Client: An arginine near the end of a target helix sits between acidic side chains of my 67-residue minibinder. The target is an N-acetyltransferase domain-containing protein.

Target sequence: MTDIPGDIDFAPLTVRRLLPEDAELICVHREAMFLEAGGDPATLRVMSEHFRPWLLPRLEDGRYYGFAVLGDGTVAAAIGLMSIEWPPHPAHPQQDQRGYVLNVYVEPAYRRRGLASKLMRLGEAEFTRRGLGFAVLHATEVGRPVYEGLGWDKTAEMAKVLG

Starting binder: SGPPTPEEVEKLLKIAEAGKLSDKEQEELFKRLLRMIEVLNEYSPDKKKVDELSERLIKNAAKAIMN

Predicted structure:
């Protein structure tokens, strides 16, 4: 009976809130997510160079929040959350802000374990704790089935590159 | 019977925290608790208690990731 290297148990997972020290992790996850969605690497590096200084003060003052899942001494997955200014709207008629989900990423080795869905539920609970009545996100093709399975609906948002 | 109360939410949350529910039952209870807290955030005068219950719900959901 073999019971040595071939029988490695998965390390238990833990969850914590994001900290300012997670800025590099979040930048890496954001770039990886866009690269996997077919983004141009040179464009993504420019994005990351500008995203990092945008992110740091927001992590420090809590405008950017969220959760990380840890396993095997490394981060297995993470989710970013923001409360963004938005005029009162039929979806939140008494509020001047809404929730925004971004940078949902699961490391390849940890996929097919439901981590994205579980992180999304944590995000919903955190938005609810903060009193937000409505949240939005921009789904990648890969992420869409997860969000639809959690009850997120498509919207009629339209986008155009200017210039 | 009217809108949920913090006491009702706490009772259901203790059931979820006890760790004796199936995964499906935990999911259903999580959704129910979330809807109840949404209502409490709108009208409950005891904002500190509702925040504490919300935090406990998040901690309970985080434990599900750990299994």

How do they fit together?

Consultant: That is target R129, which forms salt bridges with binder D51 and E55. The binder's second and third helices lie along the target helix spanning K118 to R129, and the third also reaches neighbouring strands. All structures and effects on binding here are computed, not measured. Each trial is compared with the baseline, the best design so far.

Client: What happens with N41M, in the binder's second helix?

Consultant: It ranks far worse. N41 donates a hydrogen bond to the backbone of target T128, and with methionine there is no reliable binding pose. Methionine cannot donate that bond, which may explain the loss.

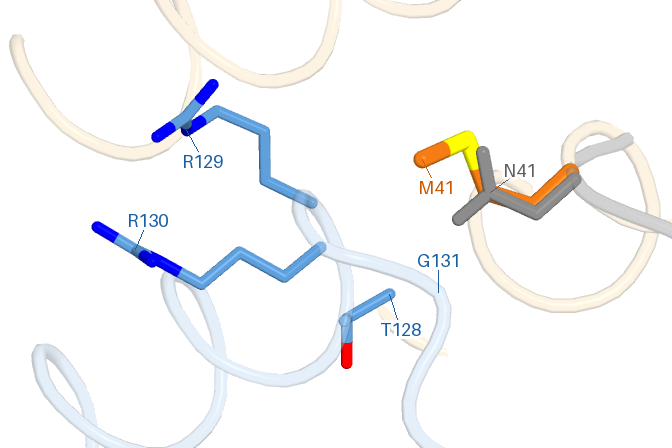
N41M near target T128 and R129, with the old side chain gray, the new one orange and target residues blue. Each close-up shows one of several predicted models, with close polar atoms joined by dashes; some don't hold up in repeat predictions, and the text doesn't count them.

Client: And S54E/I65W, both in the third helix?

Consultant: Predicted affinity falls sharply. Binder S54 rests against target R129, while I65 nestles among target L13, V15, V69, K118 and L122. The variant cannot be placed with confidence. Either larger side chain could crowd its site, but this trial cannot separate them.

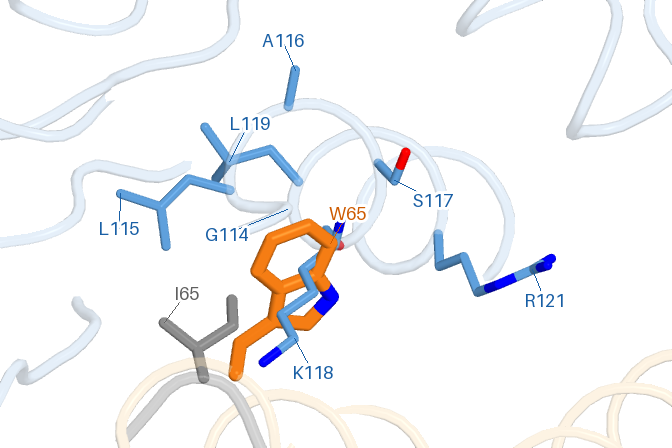
I65W overlaid on the earlier design's pose, near target L115, K118 and L119.

Client: What about F30Y, in the second helix?

Consultant: It is predicted to be very harmful. F30 lies against target R121 and A125, and adding a hydroxyl leaves the binding mode uncertain. Perhaps the spot offers that group neither room nor a partner.

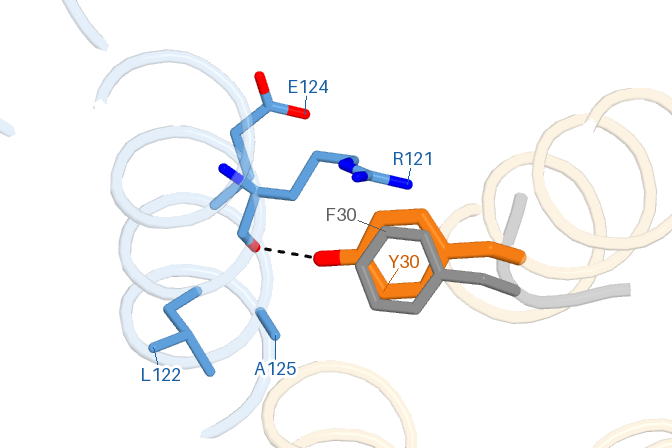
F30Y beside target R121, L122, E124 and A125.

Client: How does F30W fare?

Consultant: It ranks worse. Tryptophan is still aromatic, but no dependable pose emerges. Its larger ring system may fit poorly over target R121 and A125.

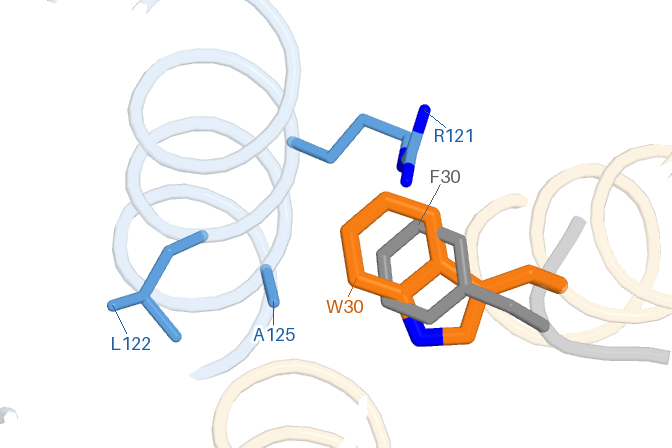
F30W with target R121, L122 and A125.

Client: What does I65Y do, near the binder's C-terminus?

Consultant: Predicted affinity falls. Isoleucine occupies a largely nonpolar pocket between the target's helix and strands. The tyrosine variant has no trustworthy pose, so a mismatch with its rigid, polar-tipped ring is only an inference.

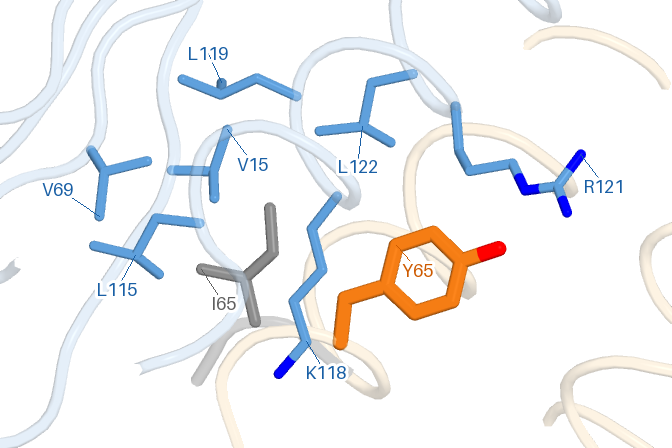
I65Y among target V15, V69, K118 and L122.

Client: And D51E, in the third helix?

Consultant: This ranks better and becomes the baseline. Glutamate keeps the salt bridge to target R129 and also packs against it. The extra methylene probably lets the same charge reach the arginine more comfortably.

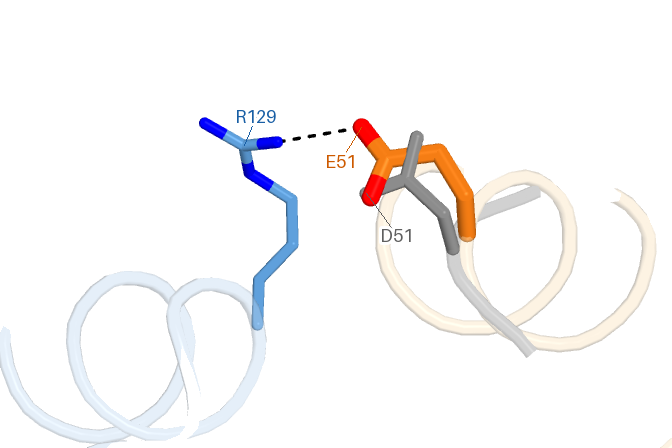
D51E beside target R129.

Client: With E51 in place, what about S54P, a turn further along?

Consultant: It is predicted to be strongly deleterious. Serine touches target R129, whereas the proline variant finds no convincing placement. Proline lacks the backbone hydrogen that a helix uses for bonding, so it may distort this stretch.

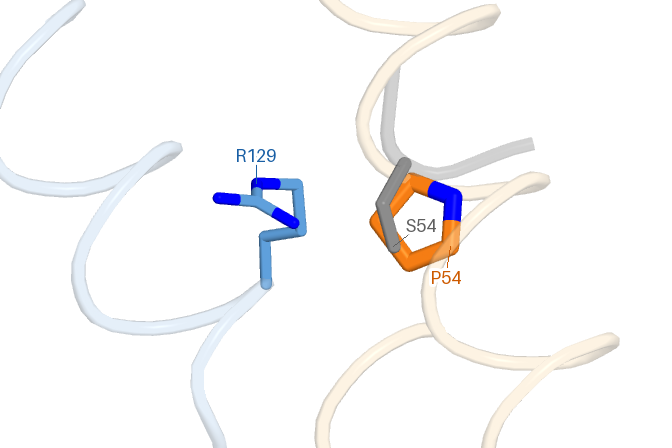
S54P superimposed on the earlier design's pose, with target R129.

Client: How does I65M compare?

Consultant: It ranks below the baseline. Methionine retains target V15, K118 and L122 and picks up L119, but loses L13 and V69. A branched side chain seems to fill the strand side of the pocket better than a flexible, linear one.

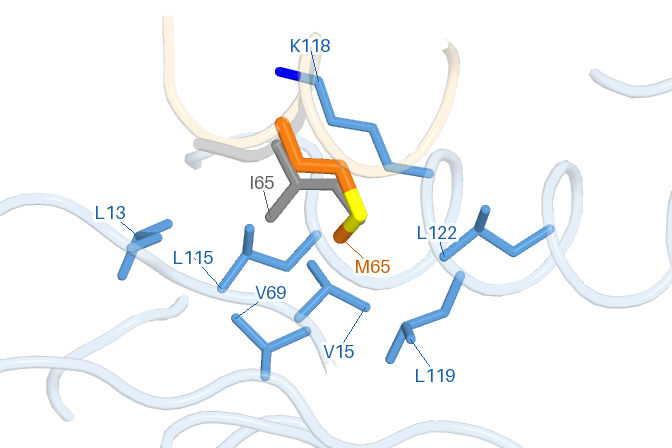
I65M amid target L13, V15, V69, K118, L119 and L122.

Client: What about K31W/I65W, spanning the second and third helices?

Consultant: The pair ranks far worse. Replacing binder K31 removes a positive charge close to target R121, which could ease repulsion, yet the complex is no longer predicted reliably. Both pairs containing I65W fare badly, casting suspicion on it, though neither tryptophan is tested alone.

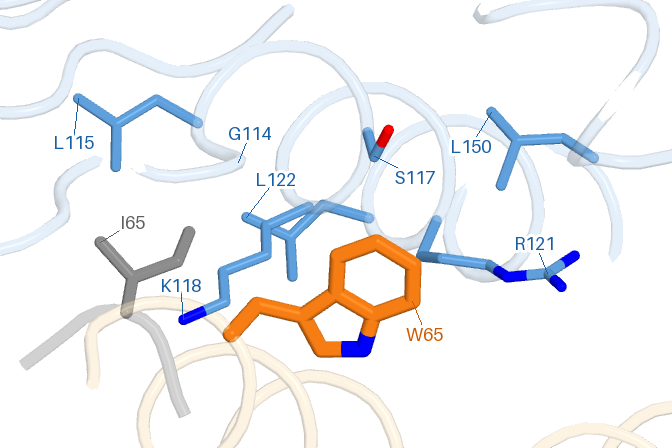
I65W laid over the earlier design's pose, near target L115, K118 and L122.

Client: And L34V, in the second helix?

Consultant: It is predicted to be harmful. Leucine covers target E124, A125 and T128, while the shorter valine reaches only T128. Binder I65 also loses touch with target L122, suggesting that the effect spreads along the interface.

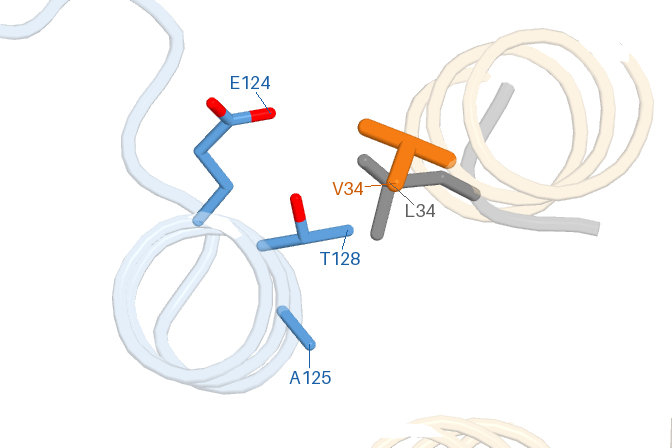
L34V opposite target E124, A125 and T128.

Client: What does I37V do, one turn on?

Consultant: Predicted affinity drops. Both side chains touch target T128, so the local contacts do not explain it. Further away, binder M66 loses its baseline contact with target L13, which may contribute.

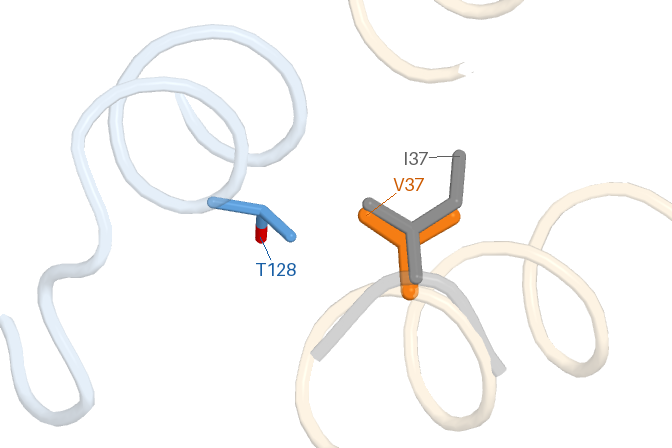
I37V next to target T128.

Client: How about a charge, with L34K?

Consultant: That ranks worse. Lysine still lies against target E124 and T128 and adds a salt bridge to E124. However, it gives up A125, and binder I65 again parts from target L122. The ion pair apparently does not repay the lost nonpolar packing.

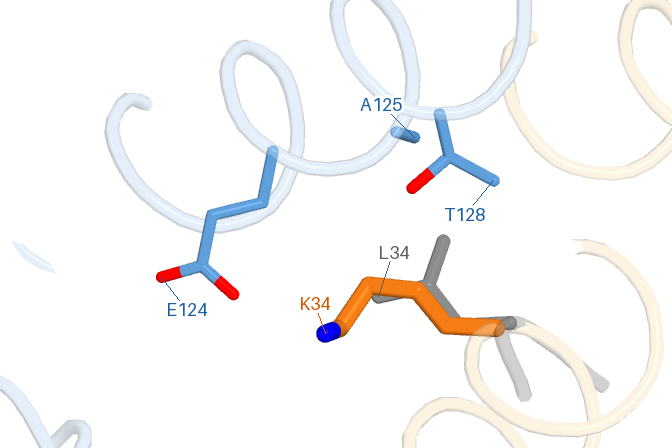
L34K facing target E124, A125 and T128.

Client: And F30M?

Consultant: Predicted affinity falls steeply. A flexible chain replaces the ring against target R121 and A125, and the pose becomes unreliable. Together with tyrosine and tryptophan, this suggests that phenylalanine's particular size and flat, nonpolar shape matter.

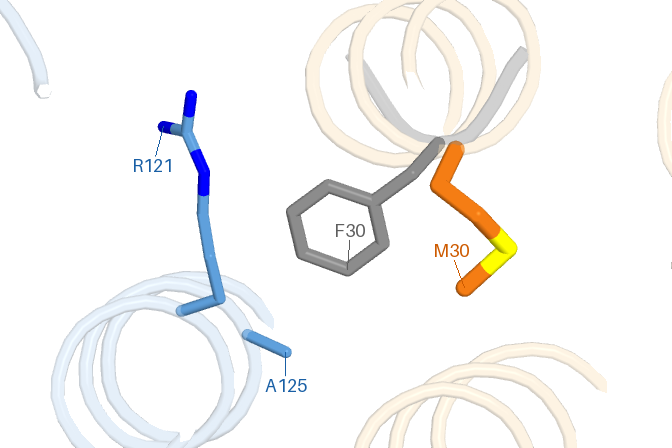
F30M placed on the earlier design's pose, beside target R121 and A125.

Client: What about M66L, at the end of the third helix?

Consultant: The substitution is predicted to be deleterious. Leucine meets target L13 and T14 just as methionine does, so the contacts leave the difference unexplained.

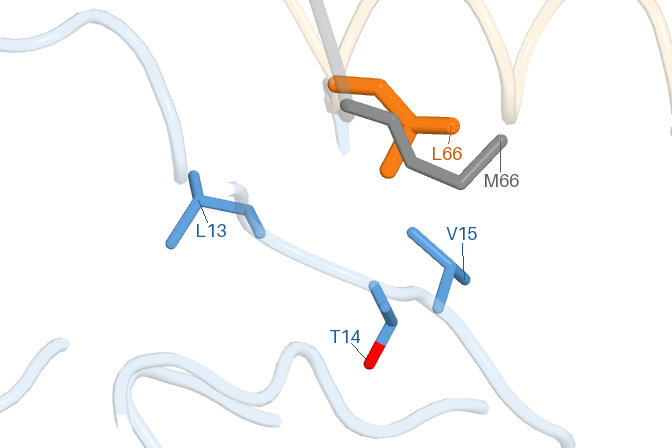
M66L alongside target L13, T14 and V15.

Client: What does S54E do alone?

Consultant: It ranks far worse. Where serine fits against target R129, glutamate yields no credible pose despite its complementary charge. Space may be tight here, or another acid beside binder E51 and E55 may be unfavorable.

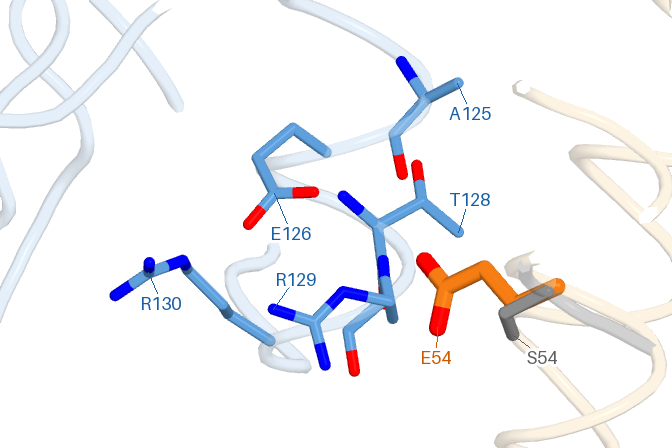
S54E overlaid on the earlier design's pose, near target A125, E126 and R129.

Client: And E55W, next door?

Consultant: It is predicted to be highly harmful. In the baseline, E55 forms salt bridges with target R17 and R129 and packs against the latter. Tryptophan cannot pair with those charges, a likely reason why the binding mode becomes uncertain.

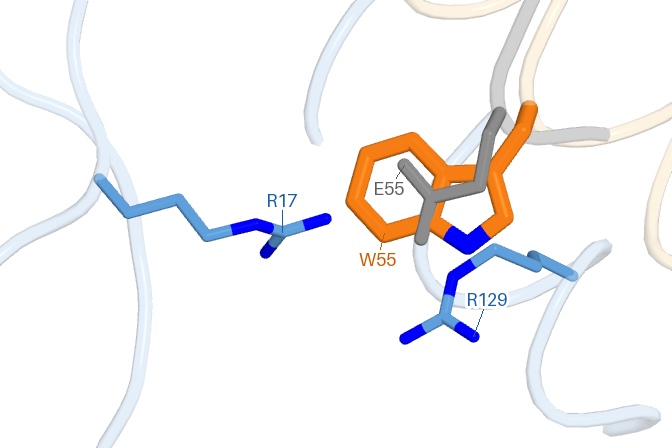
E55W with target R17 and R129.

Client: How does I58V fare, midway along that helix?

Consultant: Predicted affinity rises greatly, and V58 joins E51 in the baseline. Isoleucine touches target F67, A125, E126 and R129, while valine keeps A125 and R129. Elsewhere, binder E42 gains a hydrogen bond to target Q94, and binder A62 and I65 reach target L122 and L119 respectively, although E51 stops packing against R129. Removing a methyl group may let the whole binder settle more snugly.

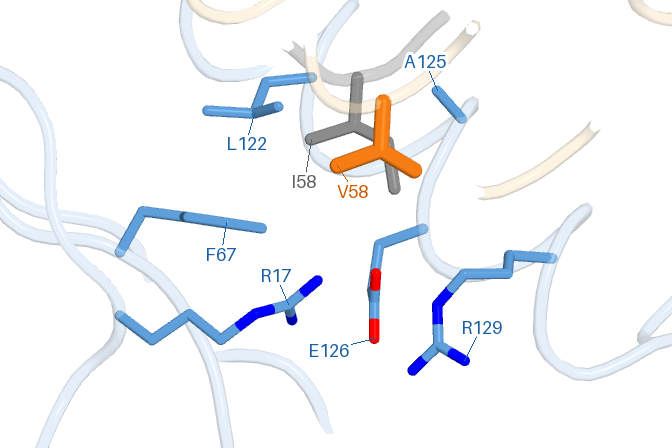
I58V among target F67, A125, E126 and R129.

Client: On that baseline, what about L34V/E38R, in the second helix?

Consultant: The pair ranks better and is carried forward. V34 only grazes target E124 and T128. Binder E38 has a hydrogen bond and packing contact with target T128, whereas R38 reaches target G133, lying against it and bonding to its backbone. Binder F30 gains target E124, binder L57 gains target A125, and binder K31 no longer sits near target R121. Since L34V alone ranks worse, arginine may drive the gain, but it is never isolated and the baseline has changed.

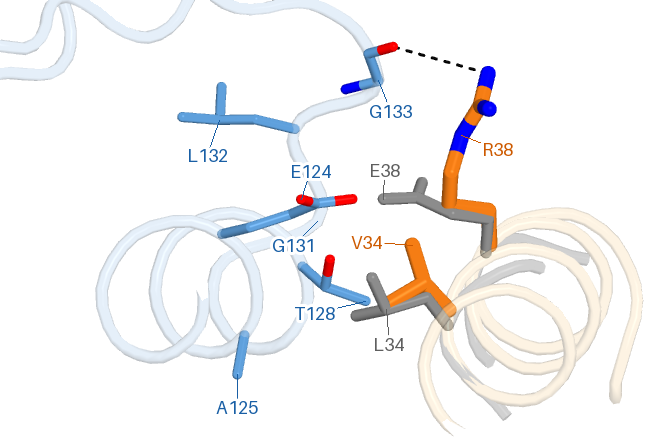
L34V/E38R with target E124, A125, T128 and G133.

Client: Which design ranks best overall?

Consultant: The one carrying L34V/E38R/D51E/I58V, which ranks far above the start and has a confidently predicted interface.

Its sequence: SGPPTPEEVEKLLKIAEAGKLSDKEQEELFKRLVRMIRVLNEYSPDKKKVEELSERLVKNAAKAIMN

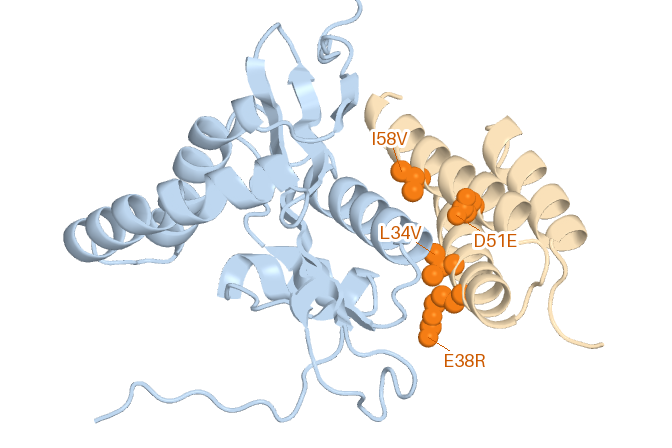
The whole final complex, with the target pale blue, the binder pale orange and side chains that differ from the start as orange spheres.

Client: So what does this target want from a binder?

Consultant: The predictions favor closely fitted nonpolar side chains: binder F30 over target R121 and A125, I37 against target T128, a compact V58 by target A125, I65 in the pocket around target V15 and L122, and M66 on target L13 and T14. They also favor hydrogen-bond donors for the target backbone, with N41 at T128 and, less certainly, R38 at G133. Valine at binder position 34 is supported only alongside R38 and V58.

Around target R129, they favor a small S54 flanked by glutamates at 51 and 55, although the final model retains neither salt bridge. The things to avoid are large rings at binder positions 55 and 65, proline or glutamate at 54, and trading nonpolar packing for a charge at 34. Even conservative substitutions at 30, 37, 65 and 66 lower predicted affinity.